# Side-chain changes in a nanobody designed against a DUF4280 domain-containing protein

The target was a DUF4280 domain-containing protein from Negativicutes.

Target sequence: MSKEYMTAMAMIKCSGATAPVPIPIQCPISHGVISCKTHLPLLNANDHIPLTNIMAFGTCKLIPPTPAGPAPCVPAIIMAWKSCDMHYFVGGAPALTKDSFLTCTFGGTIKFQ

Starting nanobody, numbered sequentially along the chain: QVQLVETGGGLVQAGGSLRLSCAASGNTISTYNLGWYRQAPGKQRELVAAIAATGRPDYADSVQGRFTISRDNAKNAVYLQMNSLTPEDTAVYFCNAIRVDRYTYRPLPSYWGQGTQVTVSS

The two are predicted to dock like this:
Amino acid sequence: MSKEYMTAMAMIKCSGATAPVPIPIQCPISHGVISCKTHLPLLNANDHIPLTNIMAFGTCKLIPPTPAGPAPCVPAIIMAWKSCDMHYFVGGAPALTKDSFLTCTFGGTIKFQ
Amino acid sequence: QVQLVETGGGLVQAGGSLRLSCAASGNTISTYNLGWYRQAPGKQRELVAAIAATGRPDYADSVQGRFTISRDNAKNAVYLQMNSLTPEDTAVYFCNAIRVDRYTYRPLPSYWGQGTQVTVSS
């Protein structure tokens, strides 16, 4: 089976989001590898920077709610992407696959749709 | 304001185990995310294990299943149990209190101790 390498604008979802609406992952500065299929930059294990790669998922059920309702998402990510392809490097770090995931500090799991 | 002191490093044979301790002073660690970093000669410092204030651990792929991070808020300490060690684990190990910046949400290491040397011989 061929591996699918993930690119910018691929849709991601968070298990902690109150509405499971996917959002596009961002890669504003390419690592120098472009997908022949999508013409978008390939991602690597370091593409987990809040408000650069990973935008907020709306409101979060894992953060204590406010008097006005569910708390806004805080995409606080300490550890790099896991389950990357260790045999294919993009910009000096392993490429992301469909199975790659992140965990935020509030316990949400971020996966590709 | 938090001072962190790493202990428990040493020389160990490949396949062996070692337990690192990190004692905090100057403030309580109960509200901090805590992490263990390592730096091998000629390499960048890397985060290998983190534990949230809530107690949830997380690990780099390179150590998953071999290392276990834990915290004891009553003793103001954090620990790293390292099993199945290989020479590639040889490094200076540092613990650190990790704050999440309230504007950028990026993890910010707040204080570096002197670290503790771990050497794994073949």
């Amino acid at each position: 089976m061929s591996k699918e390498y993930m690119t910018a604008m691929a849709m991601i979802k968070c298990s902690g989001a109150t509405a499971p609406v996917p959002i596009p992952i961002q890669c504003p500065i390419s690592h120098g590898v472009i997908s022949c299929k999508t013409h978008l930059p390939l991602l690597n294990a370091n593409d987990h920077i809040p408000l650069t790669n990973i935008m907020a998922f709306g409101t979060c059920k894992l953060i204590p709610p406010t008097p006005a309702g569910p708390a806004p998402c805080v995409p606080a990510i300490i550890m790099a992407w896991k389950s990357c392809d260790m045999h294919y490097f993009v910009g000096g770090a392993p490429a992301l696959t469909k199975d790659s995931f992140l965990t935020c500090t509030f316990g949400g799991t971020i996966k590709f749709q | 304001q938090v001072q962190l002191v790493e202990t428990g490093g040493g020389l160990v044979q490949a396949g062996g185990s070692l337990r690192l301790s990190c004692a905090a002073s100057g403030n309580t660690i109960s509200t901090y995310n805590l992490g263990w970093y390592r730096q091998a000669p000629g390499k960048q410092r890397e985060l290998v294990a983190a534990i949230a204030a809530t107690g949830r651990p997380d690990y780099a792929d390179s150590v998953q299943g071999r290392f276990t991070i834990s915290r004891d808020n009553a003793k103001n300490a954090v620990y790293l149990q390292m099993n199945s060690l290989t020479p590639e684990d040889t490094a200076v190990y540092f613990c650190n209190a990790i704050r999440v910046d309230r504007y950028t949400y990026r993890p910010l290491p707040s204080y570096w101790g002197q670290g503790t040397q771990v050497t794994v011989s073949s």

All structures and effects on binding were computed, not measured.

## The loops facing target Ile78 and Leu51

Candidate 1 combined Asn33His, Arg56Ile, Ile98Glu and Pro107Lys. Binder Asn33 (CDR1), Ile98 and Pro107 (both CDR3) had touched target Ile78, while Arg56 (CDR2) had met target Gly107 and hydrogen-bonded to the Cys104 backbone. Predicted affinity was far lower than for the starting design. No reliable binding mode emerged. Placing charges near hydrophobic Ile78 may have been costly, but the individual effects could not be separated.

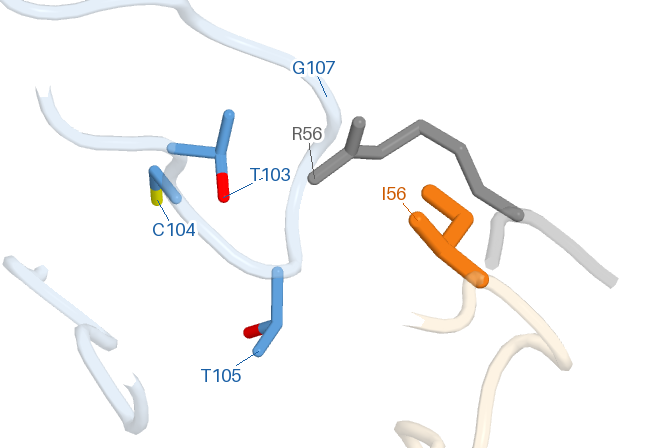
Arg56Ile near target Cys104, Thr105 and Gly107, with the old side chain gray, the new one orange and target residues blue. The close-ups each come from a single predicted structure, whose polar contacts are dashed; a bond that most other predictions lack is treated as absent in the text.

In candidate 2, CDR3 was altered by Val100Ala, Thr104Lys, Tyr105Ser and Arg106Tyr. Val100 had contacted target Ala76, and Arg106 target Ile49. Tyr105 had covered target Pro50, Leu51, Val74 and Pro75, while Thr104 only grazed Pro50 and Leu51. The modelled grip loosened greatly, and the binder could not be placed with confidence. Removing an aromatic ring from this nonpolar patch was one plausible cause.

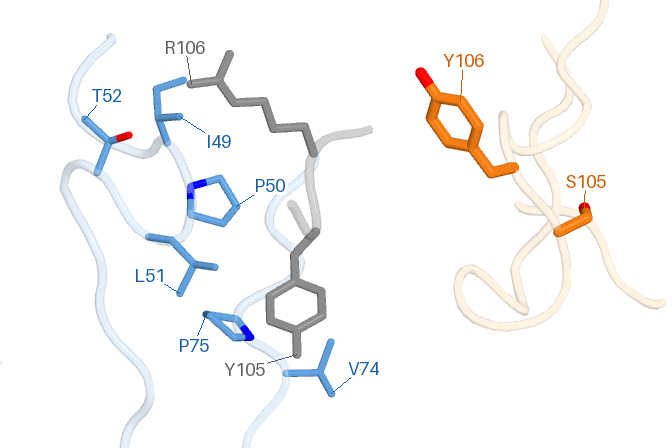
Arg106Tyr and Tyr105Ser, overlaid on the earlier pose, near target Ile49, Pro50, Leu51, Val74 and Pro75.

Candidate 3 carried Asp58Val and Tyr59Phe in CDR2, with Tyr105Phe and Arg106Gly in CDR3. Asp58 had touched target Met79 and formed a salt bridge with Lys82, and Tyr59 had brushed both residues. Tyr105 and Arg106 had rested on the nonpolar patch around target Pro50. According to the prediction, these changes made the binder much worse at holding the target. It docked differently, with Val58 against target Met9 and Met11, the Gly106 backbone hydrogen-bonded to target Thr52, and neither phenylalanine in steady contact. Losing the salt bridge may have helped dislodge it.

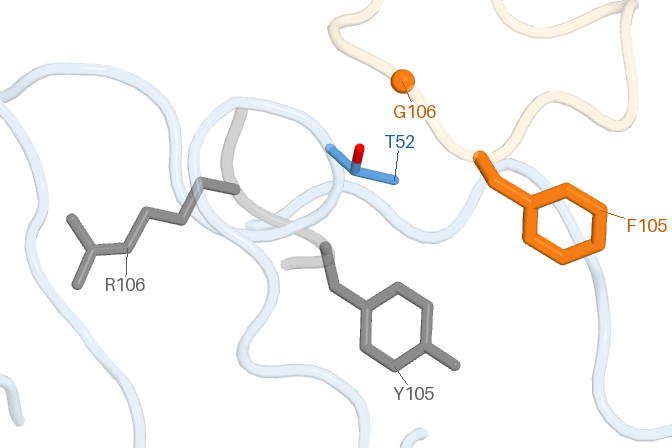
Tyr105Phe and Arg106Gly near target Thr52, with the old binder overlaid on the new pose.

Candidate 4 introduced Asn33His, Arg56Lys, Thr104Asn and Pro107Lys, replacing side chains that had met target Ile78, Cys104 and Gly107 or grazed Pro50 and Leu51. Computed affinity stood far below that of the starting design, and the docking was uncertain. Asn33His and Pro107Lys, both beside target Ile78, were shared with candidate 1, but neither had been tested alone.

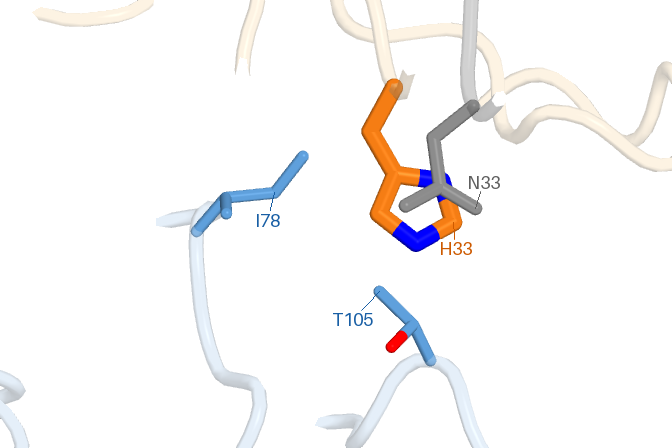
Asn33His near target Ile78 and Thr105.

Candidate 5 paired Arg56Ile with the CDR3 changes Pro107Lys, Pro109Gly and Ser110Asn. Arg56 had engaged target Cys104 and Gly107, and Pro107 target Ile78, whereas Pro109 and Ser110 had no lasting contact. Compared with the starting design, the binder showed a predicted gain in affinity and became the best design so far.

Ile56 lay against target Thr105 and Gly107, while the new CDR3 residues made no steady contact. Elsewhere in CDR2, Ala50 reached target Ile78, Ala52 met Thr105, and Thr54 hydrogen-bonded to the Thr105 backbone. Binder Ile98 and Val100 left the interface, and Tyr105 lost target Val74. Closer seating of CDR2 may have explained the gain, although no single change could be credited. Arg56Ile and Pro107Lys were evidently tolerated here, casting suspicion on their companions in candidates 1 and 4.

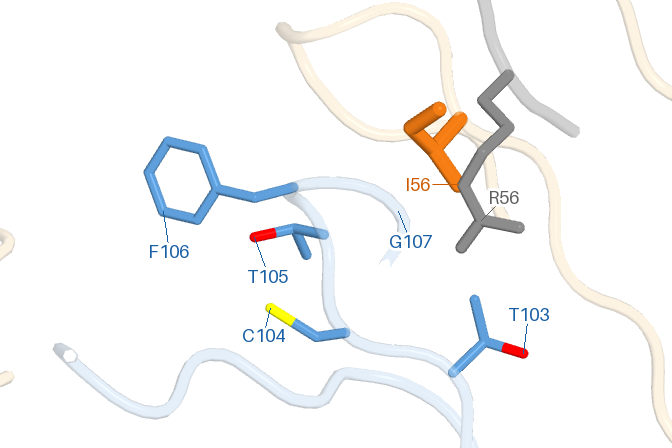
Arg56Ile near target Cys104, Thr105, Phe106 and Gly107.

## CDR2 beside target Thr105 and Lys82

Candidate 6 made the single change Ala52Phe, where the alanine methyl group had touched target Thr105. Its predicted effect was to reduce binding sharply. No dependable complex was obtained, suggesting that an aromatic ring could not fit between CDR2 and the target.

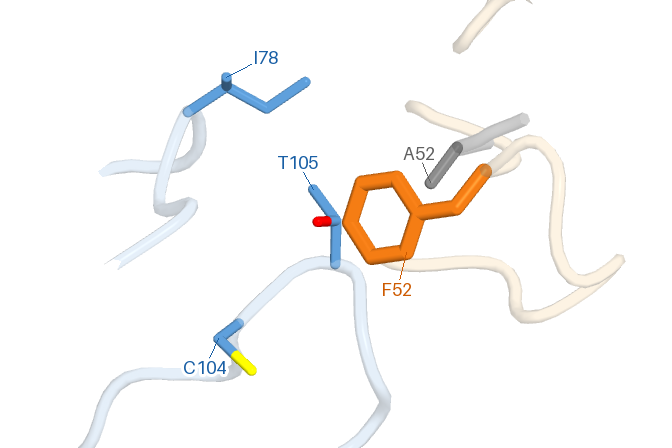
Ala52Phe near target Ile78, Cys104 and Thr105.

Candidate 7, Ala52Leu, put a flexible aliphatic side chain at the same contact with target Thr105. Predicted affinity was much lower than for the best design so far, and the binder found no convincing placement. Leucine retained the nonpolar character of alanine, so its volume was the likely problem.

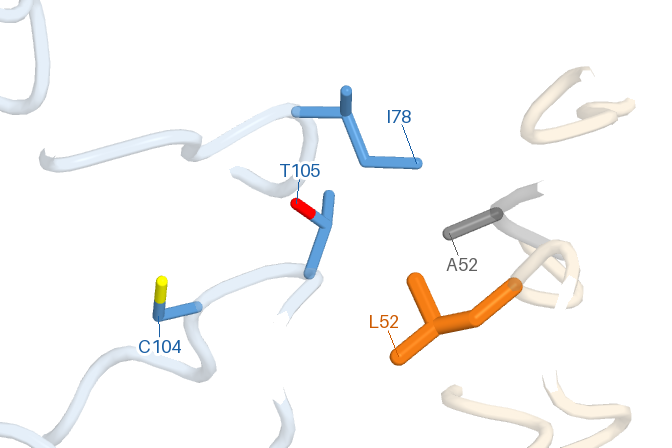
Ala52Leu near target Ile78, Cys104 and Thr105.

In candidate 8, Asp58Tyr replaced the residue that touched target Met79 and paired with Lys82. The modelled grip loosened markedly, leaving the binding mode unresolved. Tyrosine could not form the salt bridge, and its ring probably crowded the site.

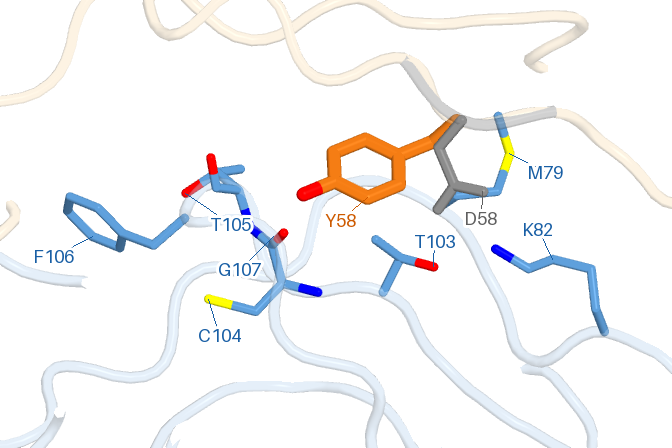
Asp58Tyr, overlaid on the earlier pose, near target Met79, Lys82 and Thr103.

Candidate 9 combined Asn33Thr, Thr54Tyr, Asp58Arg and Tyr105Val. Asn33 had touched target Ile78, and Asp58 target Met79 and Lys82. Thr54 had contacted target Phe106 and hydrogen-bonded to Thr105, while Tyr105 had covered target Pro50 and Leu51 and hydrogen-bonded to the Pro75 backbone. The prediction made this binder far worse at holding the target, with no trustworthy pose. Repulsion between Arg58 and target Lys82 was plausible, but the other changes also disturbed established contacts.

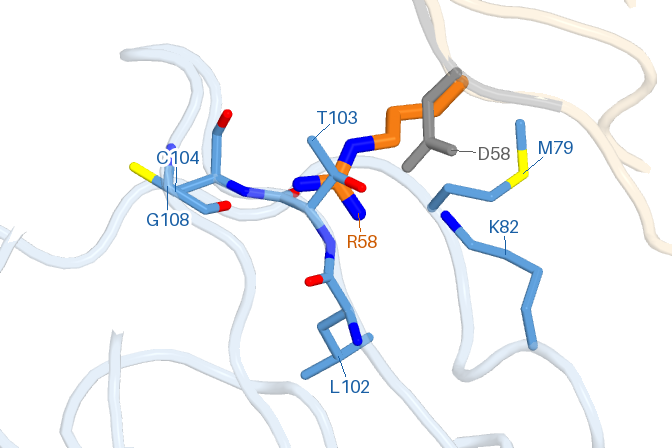
Asp58Arg, overlaid on the earlier pose, near target Met79, Lys82 and Thr103.

Candidate 10, Asp58Glu, lengthened the acidic side chain beside target Met79 and Lys82 by a methylene group. Expected affinity stood far below that of the best design so far, and no confident complex formed. Negative charge alone was therefore insufficient. The site appeared to need a carboxylate at the short reach of aspartate, consistent with the valine, tyrosine and arginine variants.

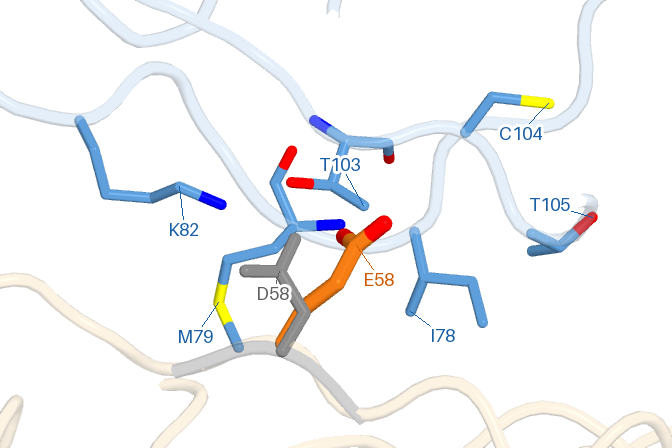
Asp58Glu, overlaid on the earlier pose, near target Met79, Lys82 and Thr103.

Candidate 11 carried Ala52Val, a modest enlargement of the side chain touching target Thr105. Compared with the best design so far, it showed a large predicted loss of affinity. Its placement was again unreliable. Together with the phenylalanine and leucine results, this suggested room for little more than a methyl group.

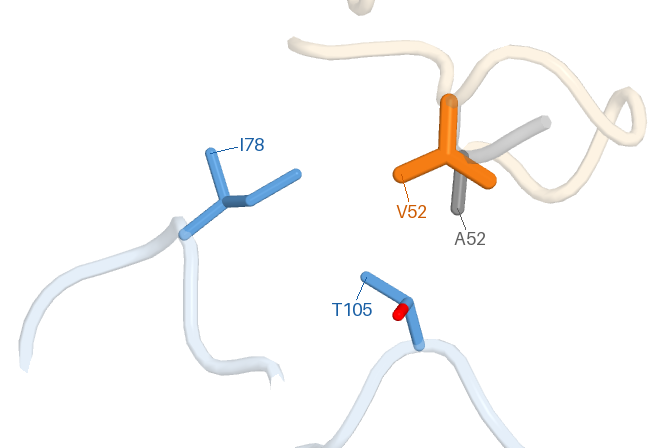
Ala52Val near target Ile78 and Thr105.

## The loops around target Val74, Ile78 and Phe106

Candidate 12 introduced Arg102Leu in CDR3, where the arginine had lain against target Val74. The computed effect was a steep reduction in binding. Leu102 contacted target Phe106 instead, and the backbone of binder Tyr59 gained a hydrogen bond to target Lys82. These contacts did not readily explain the loss, although arginine may have been better able to reach along the nonpolar surface while keeping its charged tip in water.

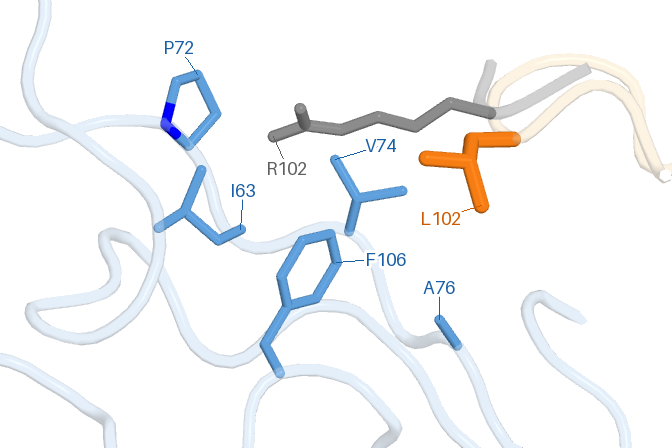
Arg102Leu near target Ile63, Val74, Ala76 and Phe106.

Candidate 13, Ala50Glu, changed a CDR2 residue that rested on target Ile78. Predicted affinity was far lower than for the best design so far, with no well-defined binding mode. A larger, charged side chain was probably hard to bury against the isoleucine.

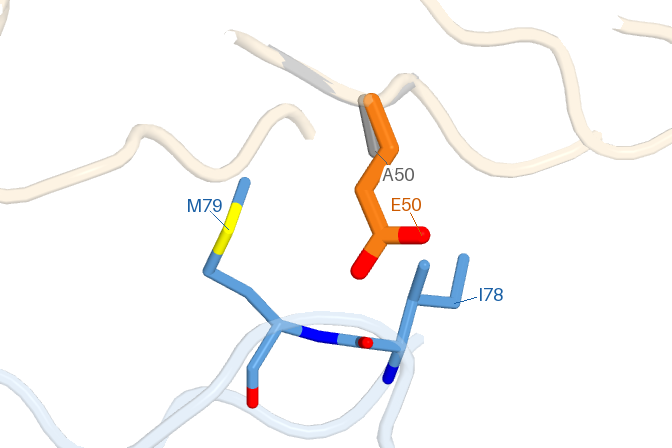
Ala50Glu, overlaid on the earlier pose, near target Ile78 and Met79.

In candidate 14, CDR3 was altered by Val100Ile, at a position no longer in steady contact with the target. The modelled grip tightened, making this the best design so far. Ile100 also made no lasting contact, but binder Ile56 now reached target Phe106. The effect was presumably indirect, perhaps through packing within the nanobody, and the contacts did not establish a mechanism.

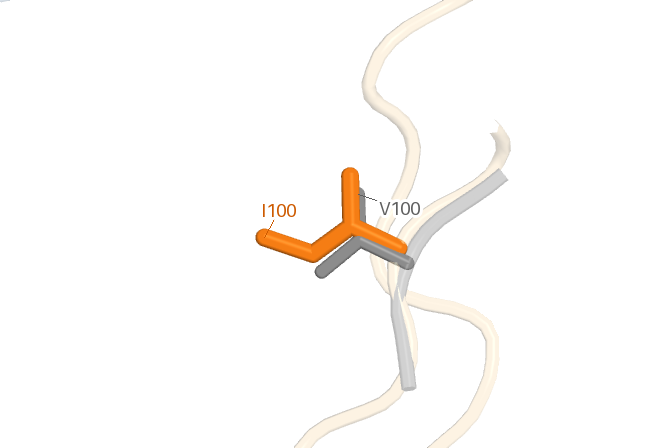
Val100Ile, with no target residue close enough to be drawn.

Candidate 15 carried Thr54Asn in CDR2, where threonine had hydrogen-bonded to the backbone of target Thr105 and touched Phe106. According to the prediction, the binder became much worse at holding the target. Asn54 kept the hydrogen bond but lost Phe106, and binder Ile56 separated from target Thr105 and Gly107. New hydrogen bonds from binder Asp58 to target Thr103 and from the Tyr59 backbone to target Lys82 did not compensate. The compact, partly nonpolar threonine probably seated the loop better than an amide could.

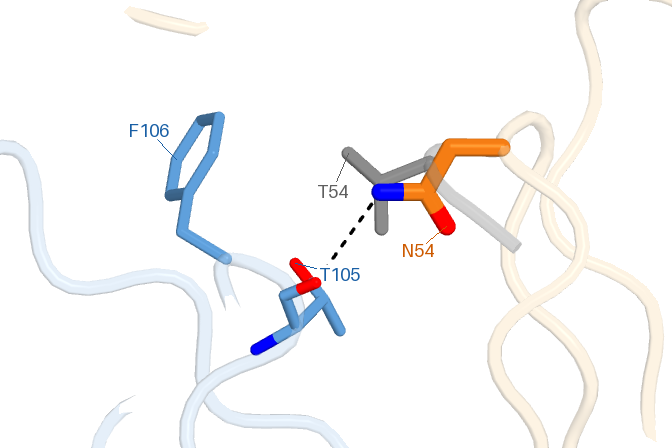
Thr54Asn near target Thr105 and Phe106.

## The contacts at target Met79 and Pro75

Candidate 16 made the CDR2 change Tyr59Ile, replacing a ring that only skimmed target Met79 and Lys82. Predicted affinity stood above that of the best design so far, and the change was retained. The Ile59 backbone hydrogen-bonded to target Lys82, and binder framework residue Ala60 came against target Met79. The smaller, branched side chain may have let this stretch settle closer. The hydrogen bond alone was unlikely to be the explanation, since it had also appeared in candidates 12 and 15.

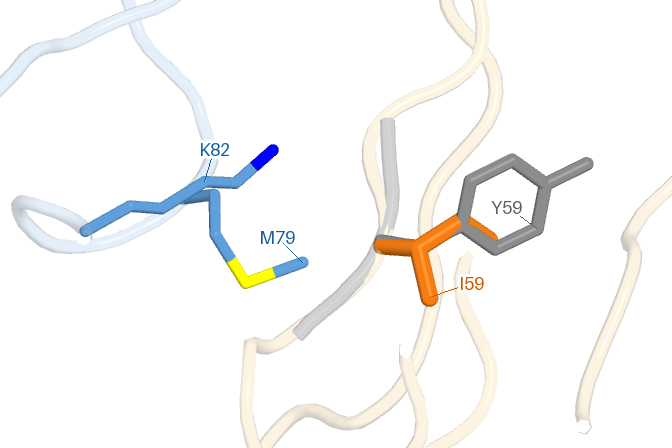
Tyr59Ile near target Met79 and Lys82.

Candidate 17, Tyr105Trp, enlarged the CDR3 ring that covered target Pro50 and Leu51 and hydrogen-bonded to the Pro75 backbone. Relative to the best design so far, it showed a large computed loss of affinity. Trp105 spread across target Pro50, Leu51, Val74, Pro75 and Ala76 but lacked the hydrogen bond. Binder Ile56, Ala60 and Arg102 lost their contacts with target Thr105, Met79 and Val74, respectively. Broader local packing apparently came at the expense of the overall fit.

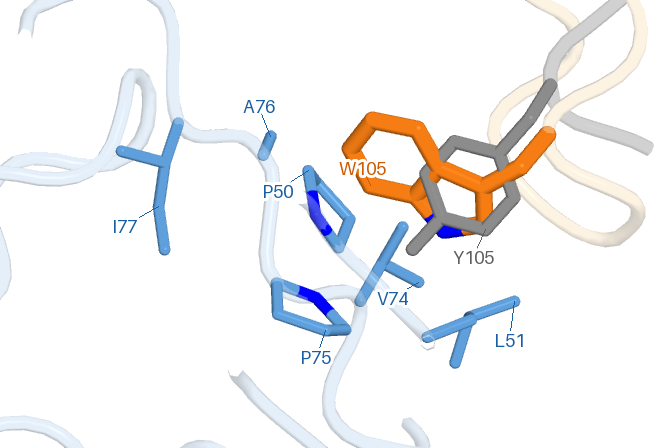
Tyr105Trp near target Pro50, Leu51, Val74, Pro75 and Ala76.

Candidate 18 combined Ala50Val, Asp58Asn, Arg102Asn and Tyr105Glu. Ala50 had touched target Ile78, Asp58 target Met79 and Lys82, Arg102 target Val74 and Phe106, and Tyr105 target Pro50, Leu51 and Pro75. Together the changes were predicted to reduce binding severely, and no credible pose remained. Added bulk at Ile78, loss of the salt bridge and poorer coverage of the nonpolar patches could each have contributed.

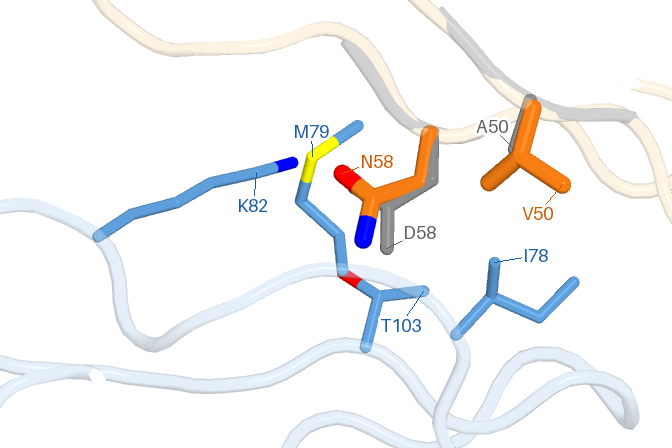
Asp58Asn and Ala50Val, overlaid on the earlier pose, near target Ile78, Met79 and Lys82.

## The interface as a whole

The best design overall was candidate 16, carrying Arg56Ile, Tyr59Ile, Val100Ile, Pro107Lys, Pro109Gly and Ser110Asn. Its predicted binding was far stronger than that of the starting design, and its interface was modelled with confidence.

Final sequence: QVQLVETGGGLVQAGGSLRLSCAASGNTISTYNLGWYRQAPGKQRELVAAIAATGIPDIADSVQGRFTISRDNAKNAVYLQMNSLTPEDTAVYFCNAIRIDRYTYRKLGNYWGQGTQVTVSS

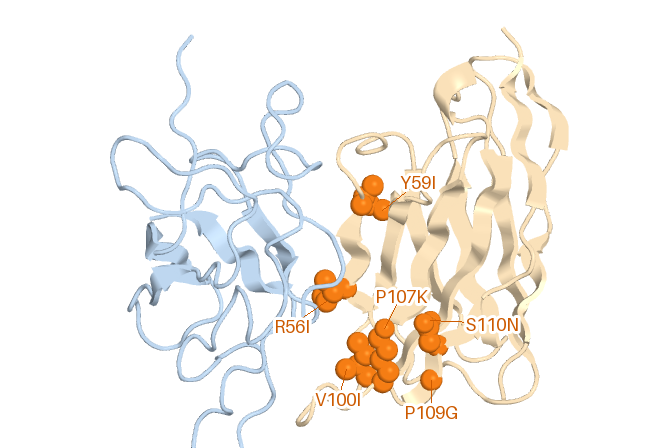
The final complex, with the target pale blue, the binder pale orange and side chains that differ from the start as orange spheres.

The predictions favored a closely fitted CDR2. This meant small alanines at binder positions 50 and 52, against target Ile78 and Thr105, and Thr54 to combine a hydrogen bond to the Thr105 backbone with packing on Phe106. Nonpolar Ile56 covered target Thr105 through Gly107, although its benefit was never isolated. Short, acidic Asp58 paired with target Lys82, and isoleucine was preferred to tyrosine at position 59.

Around this core, binder Asn33 and framework Leu47 met target Ile78, Leu47 and Ala60 met Met79, and Asp61 touched Lys82 and hydrogen-bonded to the Ser83 backbone. In CDR3, the predictions favored long-reaching Arg102 over target Val74 and Phe106, and Tyr105 for its ring against target Pro50 and Leu51 and its hydrogen bond to Pro75. Isoleucine was preferred to valine at position 100, away from direct contact.

The predictions argued against added bulk at binder position 52, a large charged residue at 50, and any tested replacement of Asp58. They also disfavored seemingly conservative changes such as Thr54Asn and Tyr105Trp, which kept or extended a local interaction while contacts elsewhere were lost.